# Designing a nanobody against a bacterial GIY-YIG domain-containing protein

The surface at issue on this bacterial GIY-YIG domain-containing protein combines a stretch of beta strand with neighbouring helices and loops. It presents aromatic, aliphatic, polar and charged side chains to the binder, a nanobody.

Target sequence: MERGGCTYIMTNTFNNVYYIGVTSDLYSRVLEHKEKRYPTSFTSKYNCTKLVYFVFYPTIEEAIGDEKRLKKWNRDWKIKLIGDQNPKWIDLFDENL

Starting nanobody: EVQLVESGGGVVQPGRSLRLSCAASGFDIIFRGMHWVRQAPGKGLEWIGWIGLDGYTNYNPSLKSLVTISRDDSTNTLYLQMNSLRAEDTAIYYCARNKPFSYVGSIDYWGKGTLVTVSS

Predicted structure:
Amino acid sequence: MERGGCTYIMTNTFNNVYYIGVTSDLYSRVLEHKEKRYPTSFTSKYNCTKLVYFVFYPTIEEAIGDEKRLKKWNRDWKIKLIGDQNPKWIDLFDENL
Amino acid sequence: EVQLVESGGGVVQPGRSLRLSCAASGFDIIFRGMHWVRQAPGKGLEWIGWIGLDGYTNYNPSLKSLVTISRDDSTNTLYLQMNSLRAEDTAIYYCARNKPFSYVGSIDYWGKGTLVTVSS
């Protein structure tokens, strides 16, 4: 089986700055964001430590494709995507991981 | 309340084409991965394909030349176009919604199905 991938979205406490990423290890990658392991990164600068969306794909290529498509979405579409699946905007790290 | 209602099934002759519809309500179809799956009499479930968030599609390799999945955002409706139908395409056809925060292929809601019978 080919390696898999996960497309995900991080946001800040106010739900107004979004980071879209792809990873092969969601738990470890989100923990790195939460720990601000890379202090000059986007998520560290903008305090995007809340996981609000993710989906696993069978291949990393599919996850990268979804990441690129999501990055092209305007802000309103990202808000609707997250709100549809996570209406309380909870941190999925605490509930689903 | 979430609903998925398939329609467009019936008896068709071999070699013909058929378009199935799946009317969705209670959620916005464009923000969920959606699947078509079929079950022939006495057989297990066979995955046909899916359509992703911004229209990306992927198909069962054995069926990809015969089917097309599309959707209409304005009517919240998923479609399955099937061409060159054969007797082995006789099945109950289901639309299904991908579970949030999970793998593509994990289903959280199934339609009731629509029967397609391909018979001369």
């Amino acid at each position: 089986m080919e390696r898999g991938g996960c497309t995900y979205i991080m946001t800040n406490t106010f739900n107004n700055v979004y980071y879209i990423g792809v990873t092969s290890d969601l738990y470890s990658r989100v923990l790195e964001h939460k720990e601000k392991r890379y202090p000059t990164s986007f998520t560290s600068k903008y305090n995007c430590t809340k996981l609000v969306y993710f989906v696993f794909y069978p291949t990393i290529e599919e996850a990268i494709g979804d990441e690129k498509r999501l990055k092209k979405w305007n802000r309103d579409w990202k808000i609707k995507l997250i709100g549809d699946q996570n209406p309380k905007w909870i941190d999925l790290f605490d509930e689903n991981l | 309340e979430v609903q998925l209602v398939e329609s467009g099934g019936g008896v068709v002759q071999p070699g013909r084409s058929l378009r199935l519809s799946c009317a969705a309500s209670g959620f916005d179809i464009i923000f969920r991965g959606m699947h078509w799956v079929r079950q022939a009499p006495g057989k297990g479930l066979e995955w046909i394909g899916w359509i992703g968030l911004d229209g990306y599609t992927n198909y069962n390799p054995s069926l990809k030349s015969l089917v097309t999945i599309s959707r209409d955002d304005s009517t919240n409706t998923l479609y399955l176009q099937m061409n060159s139908l054969r007797a082995e395409d006789t099945a109950i056809y289901y639309c299904a919604r991908n579970k949030p925060f999970s793998y593509v292929g994990s289903i959280d809601y199934w339609g009731k199905g629509t029967l397609v019978t391909v018979s001369s």

Every structure here is predicted, and every shift in binding is a computer model's judgement of those structures, with nothing measured. Numbering is sequential along each chain and follows no antibody scheme. All changes are in the binder's three recognition loops, CDR1 to CDR3. Each variant is built on and compared with the running best, initially the starting nanobody, which has no reliable placement on the target.

Problem 1. What follows from p.Arg32Lys in CDR1 with p.Ser102Arg in CDR3, where neither original residue has known contacts? Solution. The variant comes out behind in the prediction and is dropped. Its placement is also uncertain, so contacts cannot explain the result.

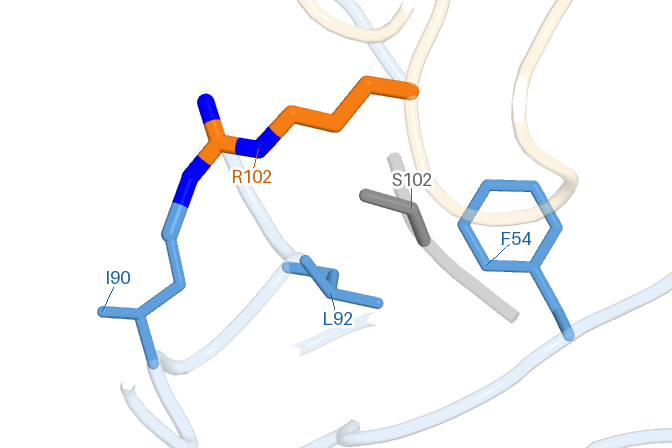
The p.Ser102Arg site near target Phe54, Ile90 and Leu92 (blue), with the old side chain gray, the new one orange and the old binder overlaid on the new pose. In every panel, a dashed line is a polar contact in that particular model; a bond that most other predictions lack is treated as absent in the text.

Problem 2. Binder Tyr56 in CDR2 has no established partner. How does p.Tyr56Arg fare? Solution. The predicted effect is negative, and Tyr56 stays. Neither version docks reliably enough to suggest why.

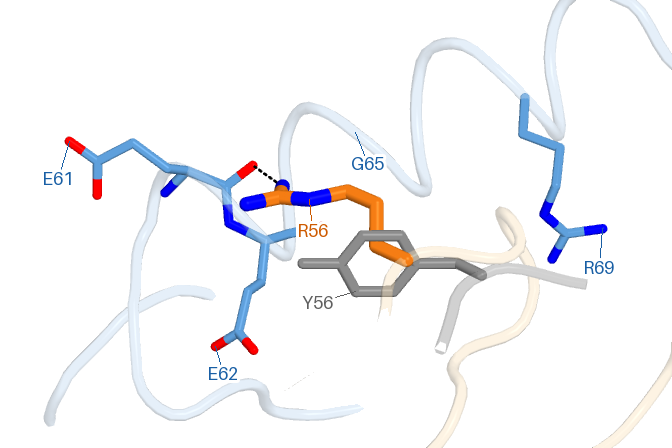
The p.Tyr56Arg site with target Glu61, Glu62 and Arg69.

Problem 3. Binder Phe101 in CDR3 has no assignable contacts. What does p.Phe101Asn do? Solution. The modelled interface improves greatly, giving a new running best with a defined pose. Asn101 hydrogen-bonds to the backbone of target Phe54 and Gln85 and rests against Phe54 and Leu92, while its own backbone also bonds to Gln85. Its small amide, both donor and acceptor, probably anchors the loop as a phenyl ring cannot.

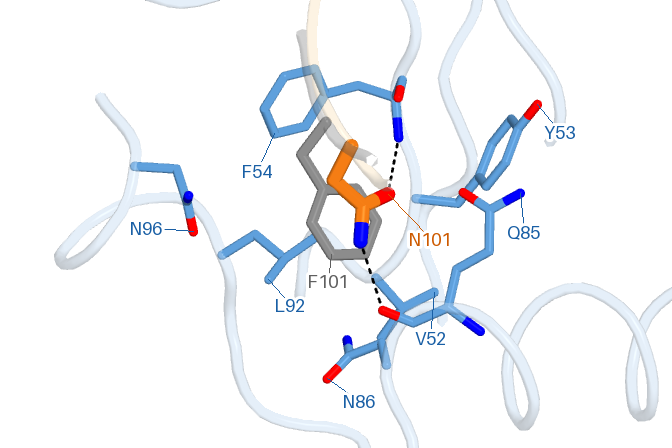
The p.Phe101Asn site with target Phe54, Gln85 and Leu92.

Problem 4. Binder Asn101 bonds to the backbone of target Phe54 and Gln85. What happens with the similarly sized p.Asn101Ile? Solution. The variant falls far behind in the prediction, so Asn101 stays. No dependable pose remains, plausibly because isoleucine's side chain cannot form hydrogen bonds.

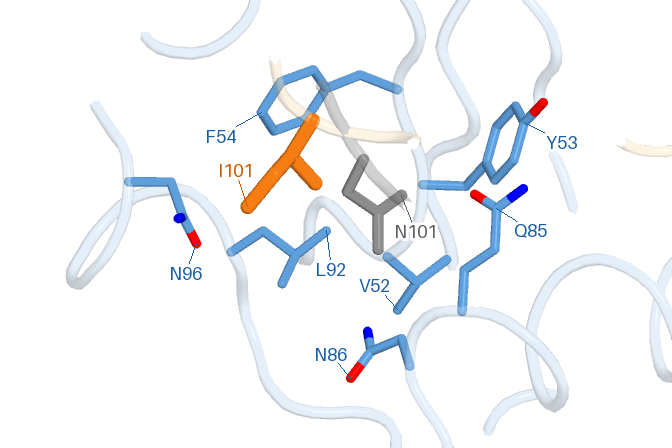
The p.Asn101Ile site with target Phe54, Gln85 and Leu92.

Problem 5. Binder Phe31 (CDR1) and Leu53 (CDR2) both lie against target Trp73 and Leu81. Phe31 also touches target Trp77, Lys80 and Asp84, and its backbone bonds to Gln85. What comes of p.Phe31Asn with p.Leu53Met? Solution. The pair is predicted to be very harmful and is discarded. The placement becomes uncertain. Removing a ring from this largely hydrophobic patch is a likely cause, although neither change is tested alone.

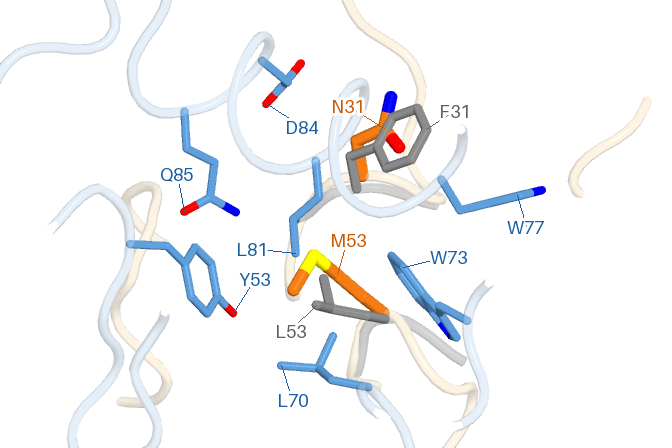
The p.Phe31Asn and p.Leu53Met changes overlaid on the earlier pose, near target Trp73, Trp77 and Leu81.

Problem 6. Binder Asp54 in CDR2 forms a salt bridge with target Arg69. How does lengthening it through p.Asp54Glu turn out? Solution. The predicted effect is positive, and the change is kept. Glu54 gives up the salt bridge, touches target Arg69 and Trp73, and hydrogen-bonds to Trp73. The gain could reflect relief from a poorly fitting aspartate more than the new bond.

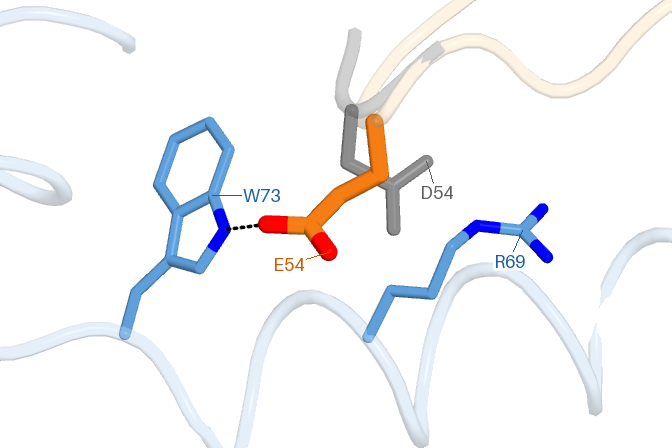
The p.Asp54Glu site with target Arg69 and Trp73.

Problem 7. Binder Arg32 forms a salt bridge with target Asp84 and touches Gln85, while binder Asn58 in CDR2 hydrogen-bonds to target Glu62. What do p.Arg32Asn and p.Asn58His do together? Solution. The modelled interface deteriorates sharply, and neither is kept. The binder has no reliable placement. Disturbing contacts in two loops may be responsible, but the contributions cannot be separated.

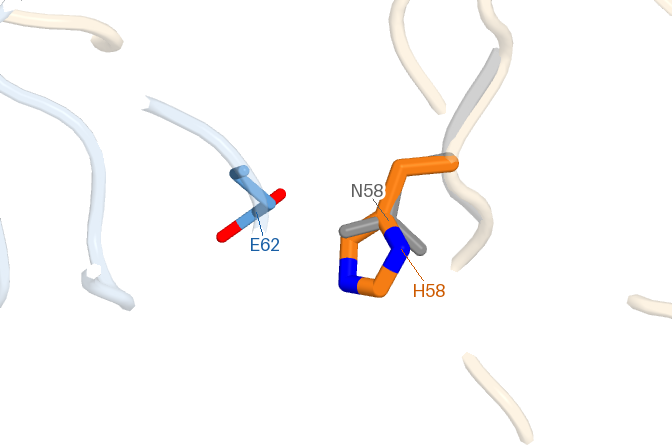
The p.Asn58His change overlaid on the earlier pose, beside target Glu62.

Problem 8. Binder Asn101 still bonds to the backbone of target Phe54 and Gln85. With binder Glu54 now present, how does p.Asn101Phe fare? Solution. The reversal is predicted to be very harmful, and Asn101 remains. The ring touches target Tyr53, Phe54, Gln85, Asn86 and Leu92, but broader packing apparently cannot replace the hydrogen bonds.

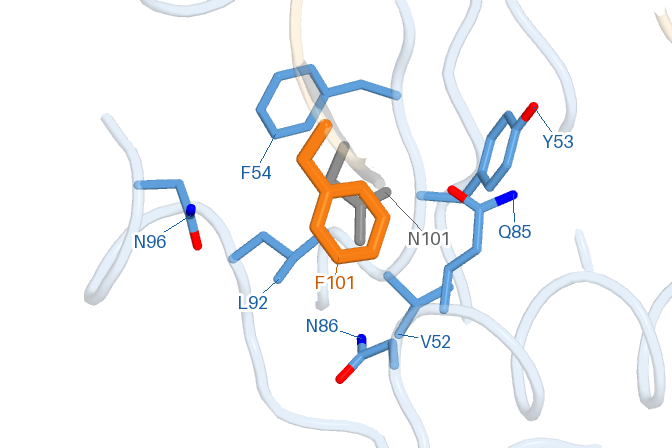
The p.Asn101Phe site with target Tyr53, Phe54 and Gln85.

Problem 9. Binder Glu54 touches target Arg69 and bonds to Trp73. What happens when p.Glu54Gly removes its side chain? Solution. The change is predicted to be harmless but no better, so the running best keeps Glu54. Glycine only grazes those residues, while the backbone of binder Leu53 gains a hydrogen bond to target Arg69. That bond may compensate, and the glutamate's contacts appear dispensable.

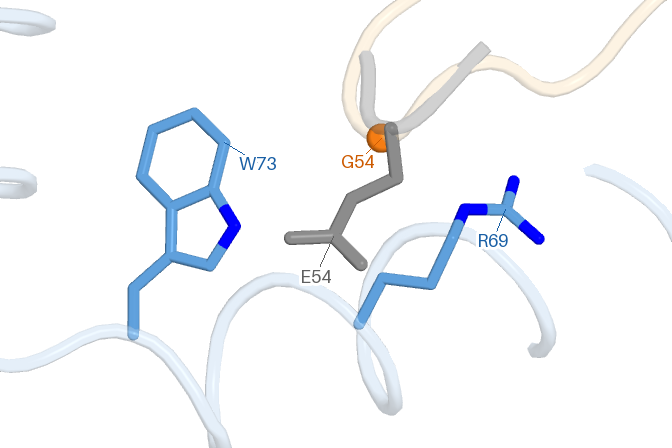
The p.Glu54Gly site with target Arg69 and Trp73.

Problem 10. Binder Arg32 pairs with target Asp84 and touches Gln85, while binder Gly52 in CDR2 has no stable contact. What results from p.Arg32Trp with p.Gly52Tyr? Solution. The variant comes out far ahead in the prediction and becomes the running best. Trp32 lies against target Asp84 and Gln85 without a salt bridge. Tyr52 hydrogen-bonds to target Tyr53 and Gln85 and touches Val55. Elsewhere, binder Tyr56 bonds to target Glu62 and binder Val104 meets target Pro58, though binder Asp28 nears the like-charged target Asp84. Filling unused space probably helps, but neither change can take sole credit.

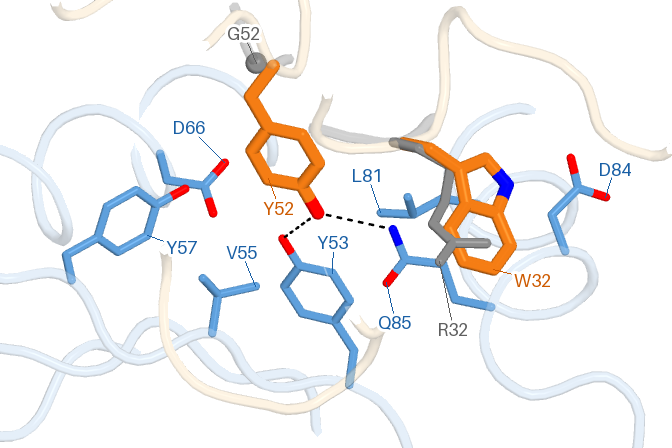
The p.Gly52Tyr and p.Arg32Trp sites with target Tyr53, Val55, Asp84 and Gln85.

Problem 11. Binder Asn58 bonds to target Glu62, and binder Asn101 to the backbone of target Phe54. How does p.Asn58Lys with p.Asn101Ile compare? Solution. The predicted effect is strongly negative, and both are dropped. Lys58 gains a salt bridge to Glu62, while Ile101 touches target Tyr53, Phe54, Gln85 and Leu92. Given variant 4, the lost bond to the target backbone is the likelier cause.

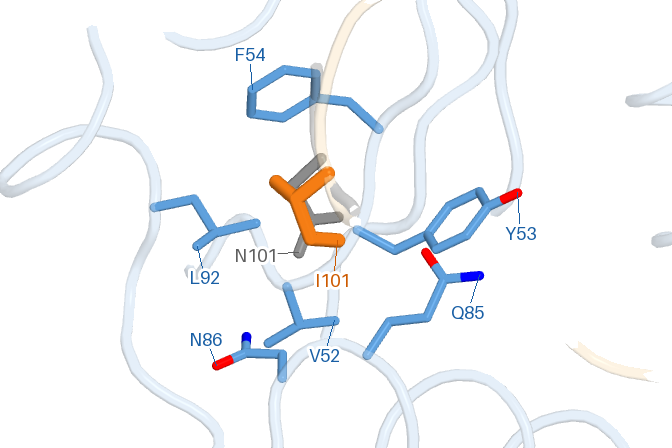
The p.Asn101Ile site with target Tyr53, Phe54 and Leu92.

Problem 12. Binder Trp32 covers target Asp84 and Gln85, and binder Asn101 bonds to target Phe54. What follows from p.Trp32Gly with p.Asn101Leu? Solution. The modelled interface deteriorates, so the running best stands. Gly32 makes no lasting contact, and Leu101 packs around target Phe54 without hydrogen bonding. Binder Leu53 and Glu54 also lose packing. These losses seemingly outweigh relief of the like-charge encounter at binder Asp28.

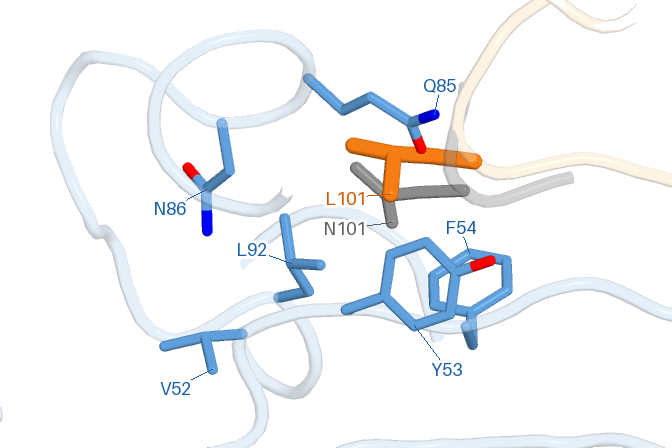
The p.Asn101Leu site with target Phe54, Asn86 and Leu92.

Problem 13. Binder Ile30 in CDR1 rests on target Trp77, while binder Asn98 in CDR3 has no persistent target contact. What do p.Ile30Phe and p.Asn98Gln do? Solution. Together they are predicted to be helpful, and both carry forward. Phe30 still meets Trp77, Gln98 remains without a steady partner, and binder Asp28 no longer sits close to target Asp84. Aromatic packing or reduced repulsion may explain the gain, which belongs to the pair.

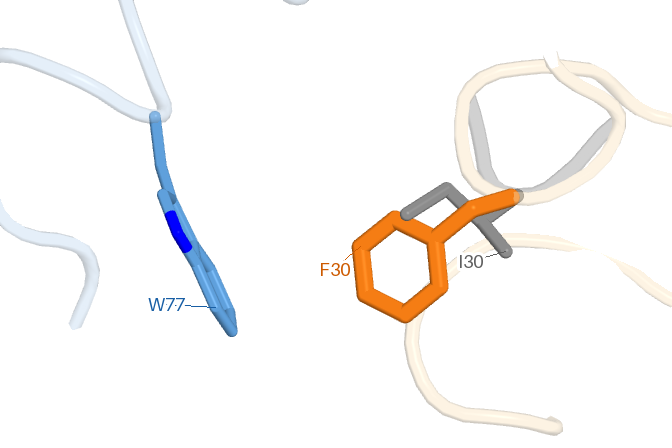
The p.Ile30Phe site with target Trp77.

Problem 14. Binder Trp32 lies against target Asp84 and Gln85, and binder Ser102 bonds backbone to backbone with target Phe56. What comes of p.Trp32Lys with p.Ser102Val? Solution. The prediction puts this variant far behind, and it is set aside. Lys32 forms a salt bridge with Asp84, as does binder Glu54 with target Arg69. However, Val102 only brushes the target, and binder positions 102 and 104 both lose their backbone bonds to Phe56. The new charge pairs probably cannot offset that broken strand-like pairing, though neither change is isolated.

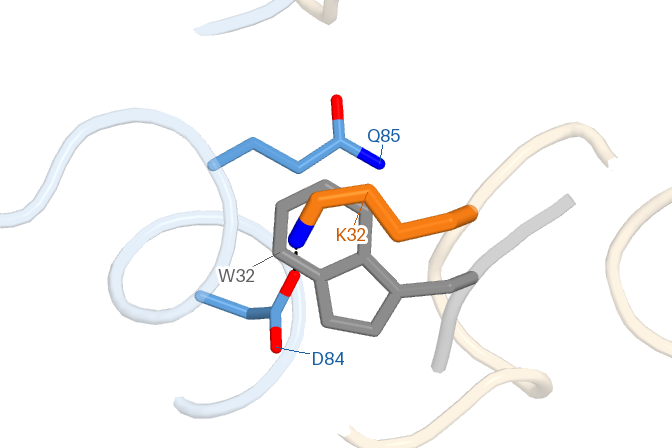
The p.Trp32Lys site with target Asp84 and Gln85.

Problem 15. Binder Phe30 touches target Trp77, and binder Asn101 bonds to the backbone of target Phe54 and Gln85. How does p.Phe30Arg with p.Asn101Asp fare? Solution. The predicted effect is strongly negative, and neither is kept. No trustworthy pose emerges. Aspartate has asparagine's shape but adds charge and lacks its hydrogen-bond donor, which may undo the anchor. Arg30 could also contribute.

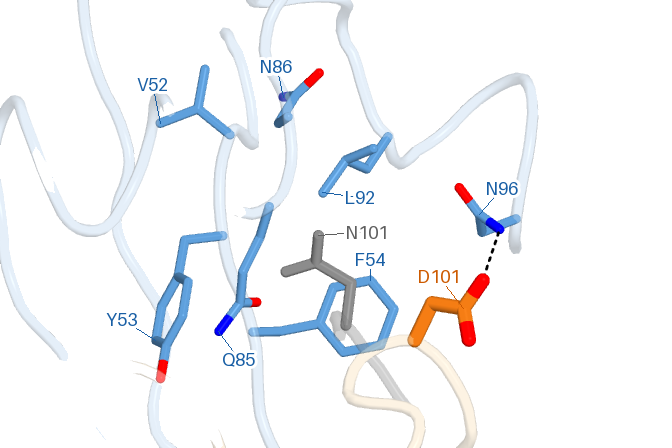
The p.Asn101Asp site with target Phe54, Gln85 and Leu92.

Problem 16. Binder Asn101 touches target Leu92 besides bonding to Phe54 and Gln85. What does the compact p.Asn101Val do? Solution. The modelled interface deteriorates greatly, and Asn101 stays. Valine contacts those residues and target Tyr53, and its backbone bonds to Gln85. Its side chain cannot hydrogen-bond, however, and binder Leu53, Tyr56 and Asn58 lose contacts, suggesting that this anchor also helps position CDR2.

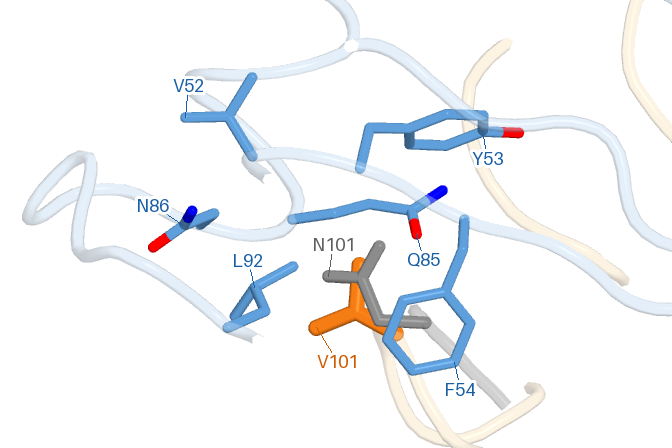
The p.Asn101Val site with target Tyr53, Phe54 and Gln85.

Problem 17. Binder Tyr52 bonds to target Tyr53 and Gln85, while binder Leu53 touches target Trp73 and Leu81. What results from p.Tyr52Arg with p.Leu53Ile? Solution. The pair comes out behind in the prediction and is dropped. Arg52 bonds to target Tyr53 and Tyr57 and forms a salt bridge with Asp66, but misses Gln85. Ile53 loses target Leu81, and binder Tyr56 loses target Glu62. Poorer overall fit may outweigh the added charge pair.

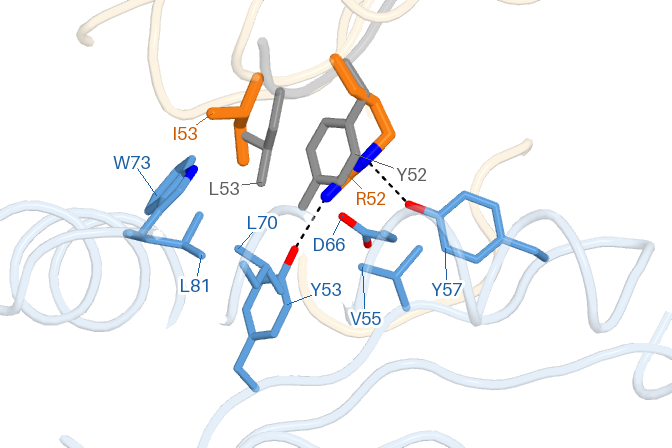
The p.Tyr52Arg and p.Leu53Ile sites with target Tyr53, Asp66, Trp73 and Leu81.

Problem 18. Binder Ser102 pairs with target Phe56 through their backbones. What is the effect of p.Ser102Gln? Solution. It is predicted to be harmful, so serine stays. Gln102 loses that bond and only skims target Phe54, Phe56 and Asn96. Its neighbours gain contacts with target Asn96 and Leu97, while CDR2 loses several. The larger side chain probably shifts the loop away from the strand.

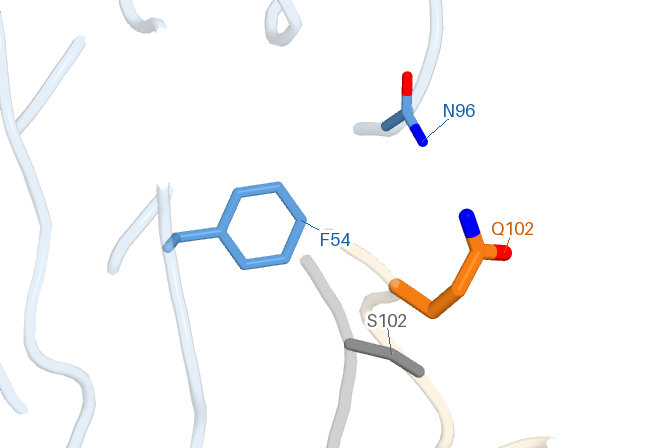
The p.Ser102Gln site with target Phe54 and Asn96.

The overall best is variant 13, which has a confidently modelled interface and comes out far ahead of the start in the prediction. It carries p.Ile30Phe, p.Arg32Trp, p.Gly52Tyr, p.Asp54Glu, p.Asn98Gln and p.Phe101Asn.

Final nanobody: EVQLVESGGGVVQPGRSLRLSCAASGFDIFFWGMHWVRQAPGKGLEWIGWIYLEGYTNYNPSLKSLVTISRDDSTNTLYLQMNSLRAEDTAIYYCARQKPNSYVGSIDYWGKGTLVTVSS

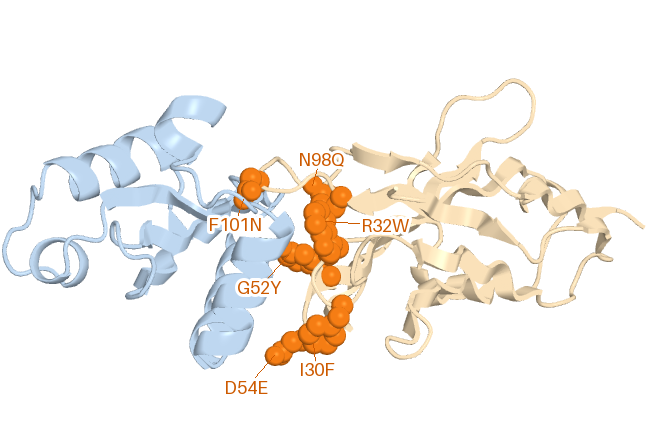
The final complex, with the target pale blue, the binder pale orange and side chains that differ from the start as orange spheres.

Above all, the predictions favor a CDR3 that hydrogen-bonds to the target's backbone. That means asparagine at binder position 101 and a small serine at 102, with the backbones of binder Ser102 and Val104 pairing with target Phe56.

Around this anchor, they favor aromatic residues at binder positions 30 to 32 and leucine at 53, covering target Trp73, Trp77, Leu81 and Gln85. Tyrosine at binder position 52 links target Tyr53 and Gln85, while binder Tyr56 and Asn58 offer hydrogen bonds to target Glu62. These preferences rest mostly on paired changes and are less certain. Binder position 54 is more tolerant, accepting glutamate or glycine.

The predictions argue against hydrophobic residues at binder position 101, larger side chains at 102, and giving up backbone bonds or close packing for a new salt bridge.